# Side-chain swaps in a minibinder against a HIT family protein

The starting design was a 94-residue minibinder that met its target, a histidine triad (HIT) family protein from Agitococcus, with two strands, a helix and a loop. Every structure here was computed, as was every verdict on binding; nothing was measured.

Target: MPTIFEKIIAGQAPCHKIAETNLALAFLDIRPLSKGHTLVIPKRHSLDLLAIEQHDLFAVMDLAQQVAKRQMTVLAADGITVWQHNRKAGGQDVFHFHTHVIPRWNGKKLNRPAPLATQQELAALAQLLQF

Starting binder: MELFRVRIKINENSYVLIIIEEDGDEYTVYVDWYNDEGKSDSFSYVHKSAEEAYIDAARQIDYLKGTDEFEKIDPSLSPEERLKILAEKYEDPQ

This is the structural model for those sequences.
């Protein structure tokens, strides 16, 4: 069942790409909890942590680690939060496995609510973070 | 109560319907994606004011079109008026 992430992979919905490998894609969350909040997904659809195949899981987490290191360097983050939610009860809102990589700064709370960022802000961040 | 709606064409085979509904003290922006087979995805975002909902809907249009036109519309106008101007520019007449 296609989700917004399948549309993004297919080029049928806008995204601000950070990095892409053979098995995984990293792009900015349009409603960022913090500056640079990034999603990392497998290109092959998998519902959640329970369903994803090992090769895809490793590719996603490898890319997530690279994103986190880039955020620490480029954005001078003080730390990184990594979230991954499974099923509605676990807080999952798009039914395609995705890992959130959220840069953090000492003394700064997450954006709650997280309003939709401007396209100019996202494009500029993607240009800085892309690899 | 429906406060606003617009249909935004994505490509020849798909569009997005953006709707704002008021229910009591809550204002919900619905973002519904459609393709040839019907509704393919749906999102909702709840706000505490109509103005926040109008701004969110306008930024949804900008997201879909890859622009920041809302930011450029006369700031002396209300968010609702600015949203309507933006929507008129990009709406799919279907």
């Amino acid at each position: 069942m296609p989700t917004i992430f399948e549309k993004i992979i297919a080029g049928q919905a806008p995204c601000h790409k950070i990095a892409e490998t053979n098995l995984a894609l990293a792009f900015l969350d349009i409603r960022p909890l913090s500056k640079g909040h990034t999603l990392v997904i497998p290109k092959r659809h998998s519902l959640d942590l329970l369903a994803i195949e090992q090769h895809d899981l490793f590719a996603v987490m490898d890319l997530a680690q690279q994103v986190a290191k880039r955020q620490m360097t480029v954005l001078a983050a003080d730390g990184i939060t990594v979230w991954q939610h499974n099923r509605k009860a676990g807080g999952q809102d798009v039914f395609h496995f995705h890992t959130h990589v959220i840069p953090r700064w000492n003394g700064k709370k997450l954006n709650r609510p997280a309003p939709l960022a401007t396209q100019q802000e996202l494009a500029a961040l993607a240009q800085l973070l892309q690899f | 109560m429906e406060l606003f709606r617009v249909r935004i064409k994505i490509n020849e085979n798909s569009y997005v319907l953006i709707i704002i509904e008021e229910d009591g003290d809550e204002y919900t922006v619905y973002v519904d994606w459609y393709n040839d087979e019907g509704k393919s995805d749906s999102f909702s975002y709840v706000h505490k004011s109509a103005e926040e909902a109008y701004i969110d809907a306008a930024r949804q249009i900008d997201y879909l079109k890859g622009t920041d036109e809302f930011e450029k519309i006369d700031p002396s106008l209300s968010p609702e008026e600015r949203l309507k101007i933006l929507a008129e520019k990009y709406e799919d007449p279907q």

On the binder's third and fourth strands, Trp33, Ser40, Asp41 and Phe43 gathered around target Ile4 and Lys7, while Tyr45 lay against target Arg31. The binder's first helix supplied Asp56, Arg59, Gln60 and Tyr63, which faced target loops. Its loop residue Asp68 reached target Gln119 and Gln120. Each mutant was built on the current lead, initially this design.

## D56P and D62N

Against the current lead, D56P with D62N likely lost heavily on binding, and no reliable complex emerged. Binder Asp56 had formed a salt bridge with target Arg31, whereas Asp62 only grazed target Gln119. Proline removes the charge and tends to disrupt helices, though the swaps were not separated.

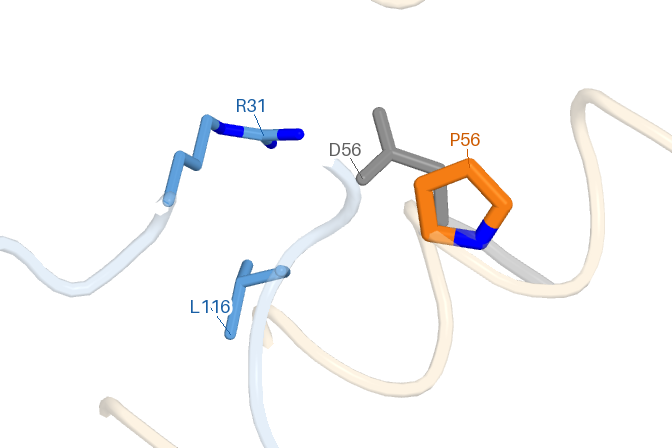
D56P overlaid on the earlier pose near Arg31 and Leu116, with the old side chain gray, the new one orange and target residues blue. Dashes in these pictures mark polar contacts in a single prediction; the description keeps to bonds found in a majority of the models.

## D56K and E71R

D56K with E71R was expected to weaken binding sharply, leaving no trustworthy pose. Lysine would set a positive charge beside target Arg31, a plausible source of repulsion. Binder Glu71, in a loop, had only brushed target Thr118, and its share was unknown.

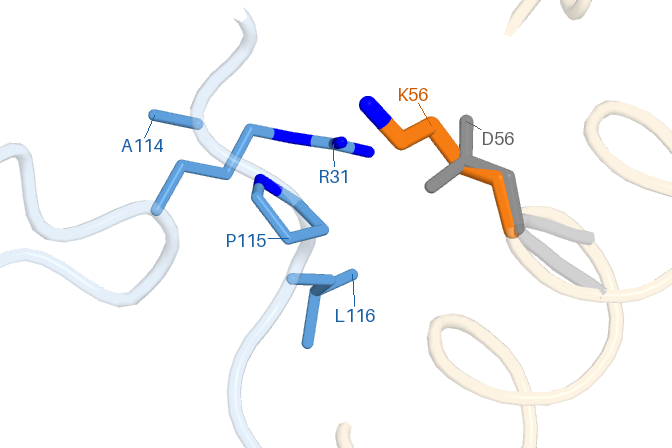
D56K overlaid on the earlier pose near target Arg31, Ala114, Pro115 and Leu116.

## D56E

In the D56E mutant, the predicted interaction was greatly weakened, and the binder could not be placed reliably. Glutamate keeps the charge but adds a methylene, so the salt bridge to target Arg31 apparently depended on aspartate's shorter reach.

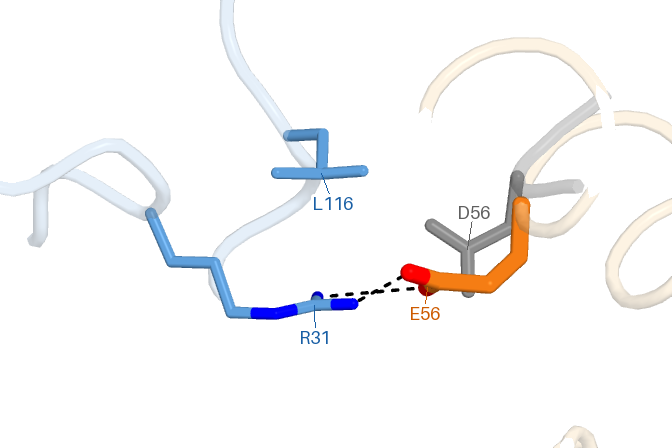
D56E beside target Arg31 and Leu116.

## Y63F

Binding-wise, the Y63F mutant was predicted to be impaired. Phenylalanine still rested against target Pro14, Ile30 and Gln119 but lacked tyrosine's hydrogen bond to the Pro14 backbone. Binder Ser40 also lost its hydrogen bond to target Lys7, and binder Asp68 let go of Gln119. The hydroxyl may have helped align the wider interface.

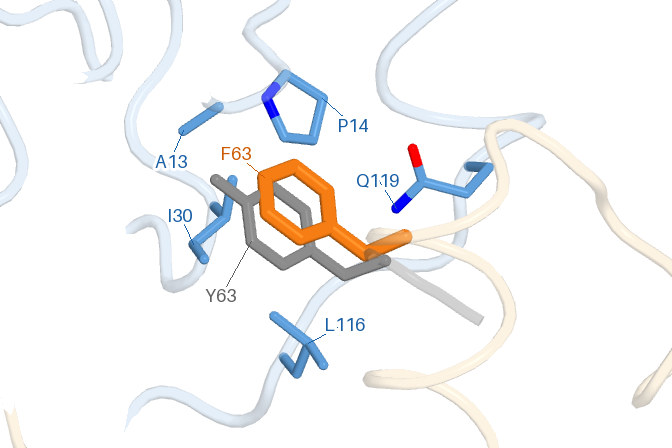
Y63F among target Ala13, Pro14, Ile30, Leu116 and Gln119.

## F43I and R59L

F43I with R59L likely fell far behind the current lead on binding, with no convincing docked structure. Binder Phe43 had covered target Ile4, and binder Arg59 had lain against target Leu116 while hydrogen-bonding to its backbone. Isoleucine lacks the broad ring and leucine the polar tip; either loss could have mattered.

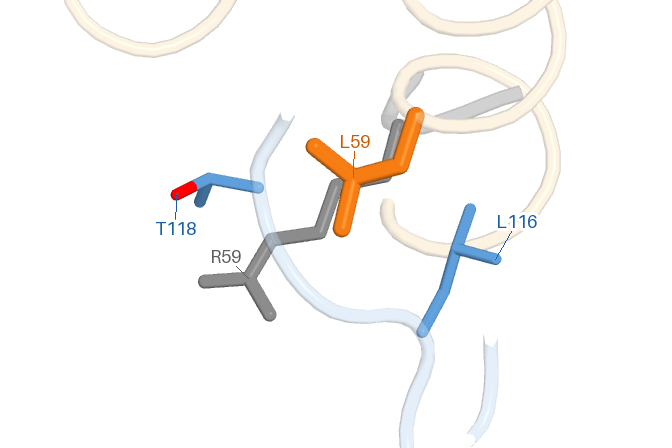
R59L near target Leu116 and Thr118.

## D56N and D62P

D56N with D62P was expected to weaken binding severely and gave no dependable pose. Asparagine resembles aspartate in size but cannot form a salt bridge with target Arg31. Proline at binder position 62 might also have distorted the helix, so the cause remained ambiguous.

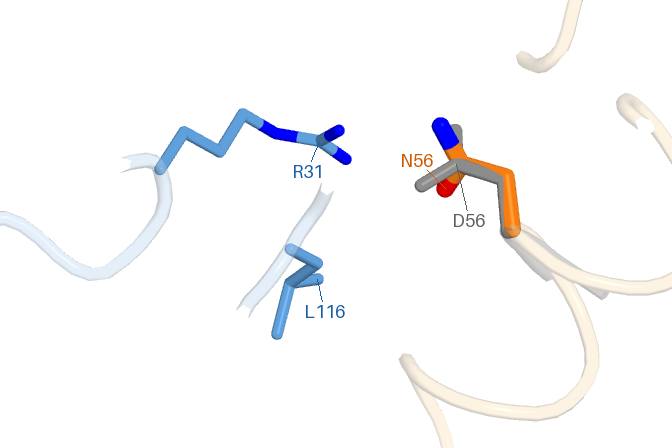
D56N overlaid on the earlier pose near target Arg31 and Leu116.

## W33V

In the W33V mutant, the computed interaction was much weaker, and the binder's placement became uncertain. Its tryptophan had spanned target Ile4, Lys7 and Ala13. Valine, though hydrophobic, was probably too small to cover that patch.

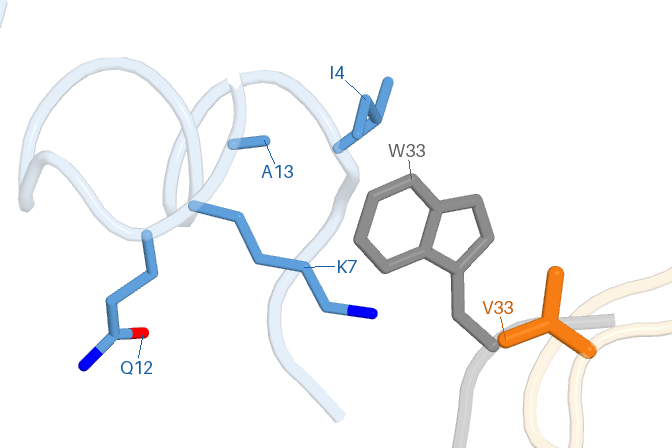
W33V facing target Ile4, Lys7, Gln12 and Ala13.

## D41E

Binding-wise, the D41E mutant was predicted to be improved, and it became the current lead. Glutamate kept aspartate's hydrogen bond to the backbone of target Ile4, added packing against Thr3 and Ile4, and formed a salt bridge with Lys7. The extra methylene seemed to provide useful reach from the binder's strand.

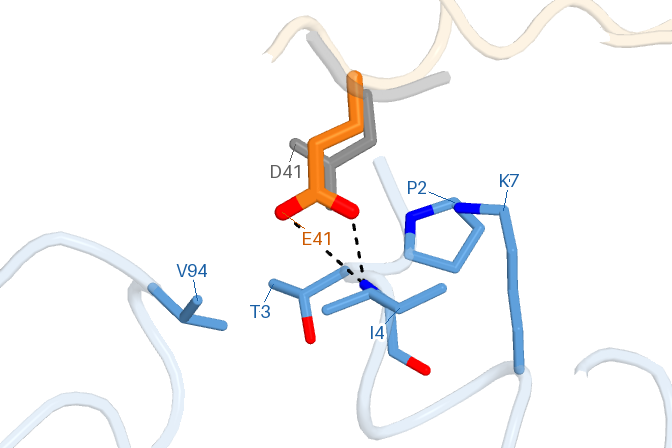
D41E among target Pro2, Thr3, Ile4, Lys7 and Val94.

## E71Q

Against the current lead, E71Q likely tied on binding, and it was not kept. Binder Glu71 had by now settled against target Thr118, whereas glutamine only skimmed Thr118 and Gln120. The charge here appeared to matter little.

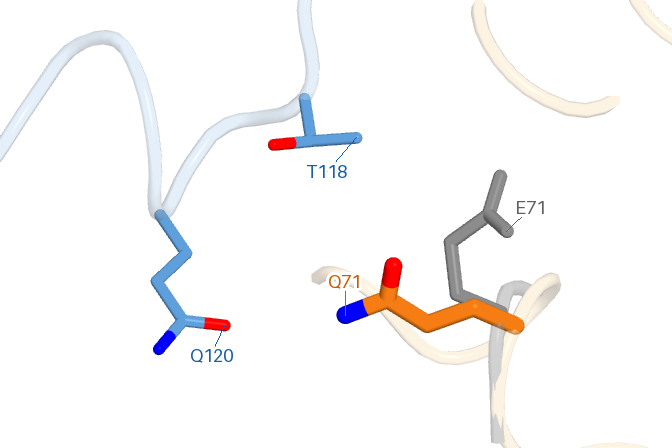
E71Q near target Thr118 and Gln120.

## E41Y

E41Y was expected to weaken binding greatly. Tyrosine still touched target Thr3 and Ile4 but gave up the backbone hydrogen bond and the Lys7 salt bridge, and binder Phe43 lost contact with Ile4. Packing apparently could not replace a carboxylate here.

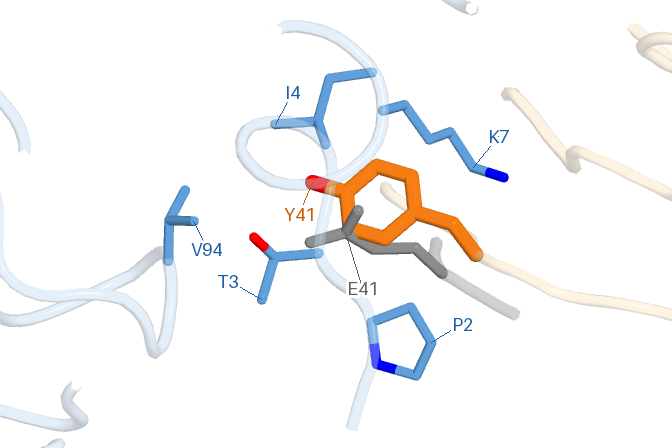
E41Y among target Pro2, Thr3, Ile4, Lys7 and Val94.

## N35D

In the N35D mutant, the modelled interaction was strengthened, and the swap was carried forward. Asn35, in a binder loop, had made no consistent contact; aspartate just grazed target Met1 and Pro2. Attraction to the positively charged amino terminus was conceivable, but such faint contacts did not explain the gain.

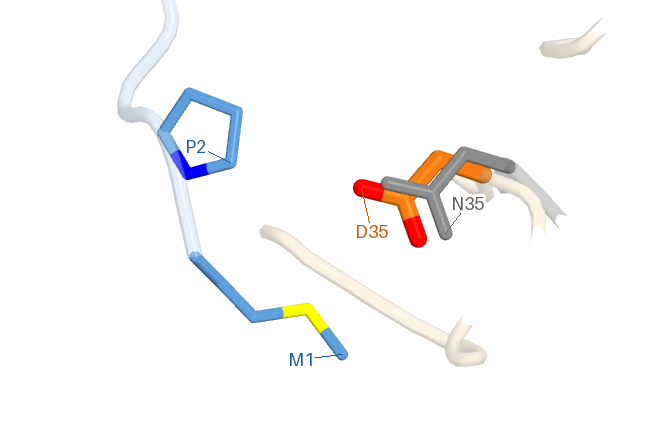
N35D near target Met1 and Pro2.

## I10M and Q60M

Binding-wise, the I10M and Q60M mutant was predicted to be improved, and both swaps joined the current lead. On the binder's first strand, position 10 traded a glancing contact with target Gln12 for one with Pro14. Binder Met60 lay against target Leu116, as glutamine had. A nonpolar side chain may suit that leucine better, but neither swap could be credited alone.

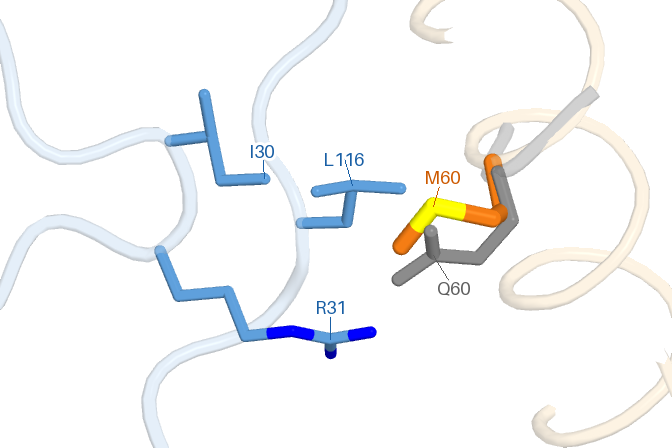
Q60M near target Ile30, Arg31 and Leu116.

## R59N

Against the current lead, R59N likely lost on binding. Asparagine still touched target Leu116 but lacked arginine's backbone hydrogen bond and its contact with target Thr118. Binder Glu71 also slipped off Thr118. The shorter side chain probably could not span this loop.

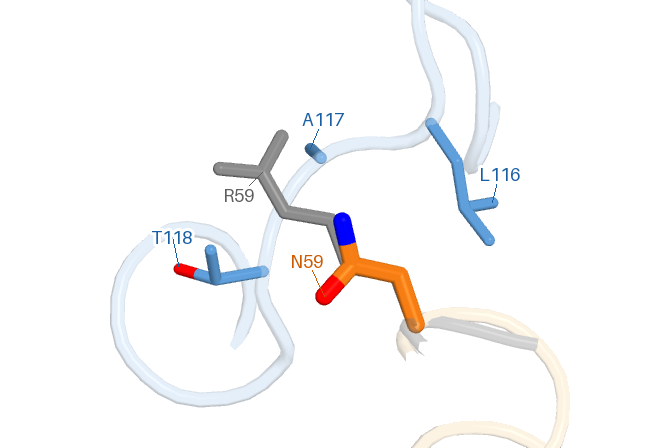
R59N alongside target Leu116, Ala117 and Thr118.

## D68N

D68N was expected to leave binding about as it was, and it was not adopted. Binder Asp68 by now simply rested against target Gln120. Asparagine added hydrogen bonds to that residue's backbone and side chain, but binder Phe43 lost a contact with target Val94, possibly offsetting them.

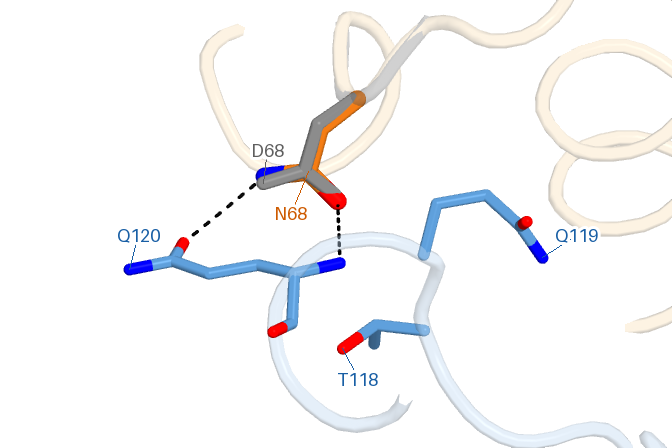
D68N near target Thr118, Gln119 and Gln120.

## S44E

In the S44E mutant, the predicted interaction was essentially preserved, and the current lead stood. Neither serine nor glutamate at this binder strand position made lasting contact with the target.

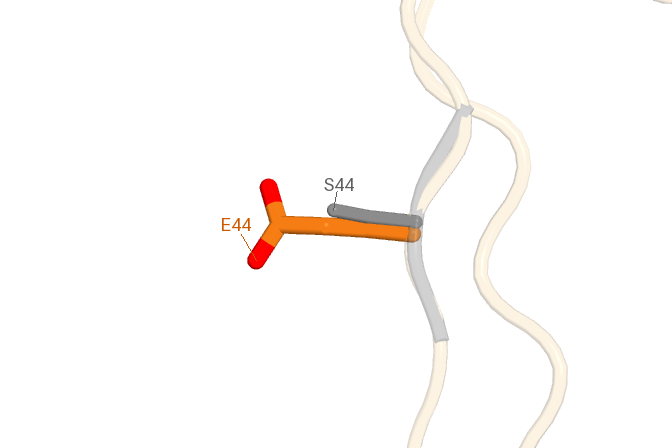
S44E, with no target residue close enough to be drawn.

## S44E and G66I

Binding-wise, the S44E and G66I mutant was predicted to be badly impaired, with no credible pose. Neither original residue had steadily touched the target. Since S44E alone was tolerated, G66I or the combination was implicated. The binder's loop may have needed glycine's backbone freedom.

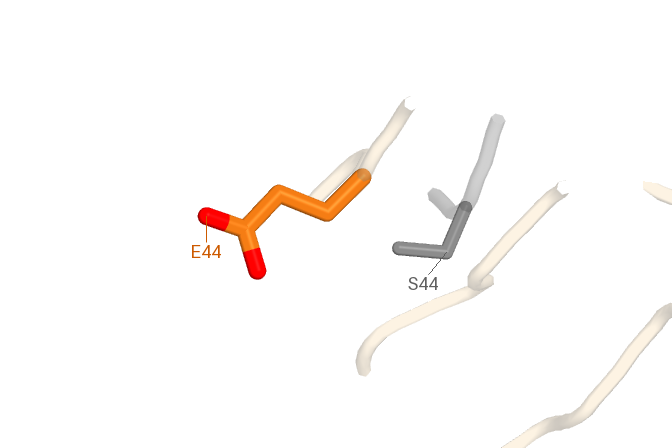
S44E in the double mutant, with no target residue close enough to be drawn.

## The final design

The best design carried I10M, N35D, D41E and Q60M. It had a confidently modelled interface and was predicted to bind far better than the start.

Final binder: MELFRVRIKMNENSYVLIIIEEDGDEYTVYVDWYDDEGKSESFSYVHKSAEEAYIDAARMIDYLKGTDEFEKIDPSLSPEERLKILAEKYEDPQ

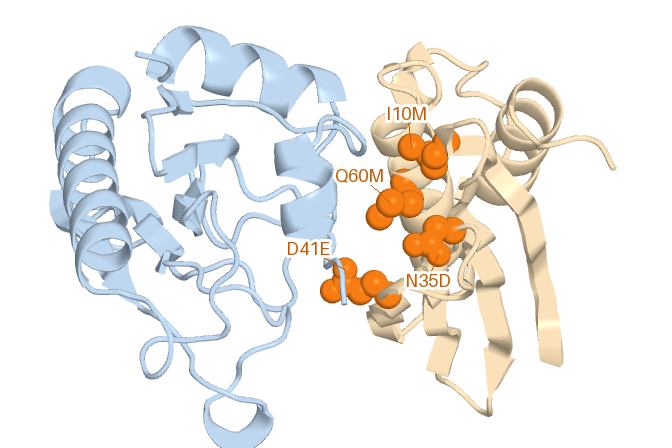
The final complex, with the target pale blue, the binder pale orange and the changed side chains as orange spheres.

## What this target wants

Around target Ile4 and Lys7, the predictions favored a large aromatic at binder position 33 and glutamate at 41, supported by Ser40 and Phe43. Glu41 kept its packing and backbone hydrogen bond in the final model, though not its salt bridge. Aspartate was preferred over asparagine at nearby position 35.

Along the binder's helix, they favored aspartate specifically at 56 for target Arg31, a long hydrogen-bond donor at 59 for Leu116, and tyrosine with its hydroxyl at 63 for Pro14. Methionines at 10 and 60 were supported only as a pair. Positions 44, 68 and 71 tolerated the single polar swaps tried.

The predictions argued against shrinking Trp33 or Arg59, lengthening Asp56 and putting an aromatic at 41. With less certainty, they also disfavored prolines in the helix and a bulky replacement for Gly66.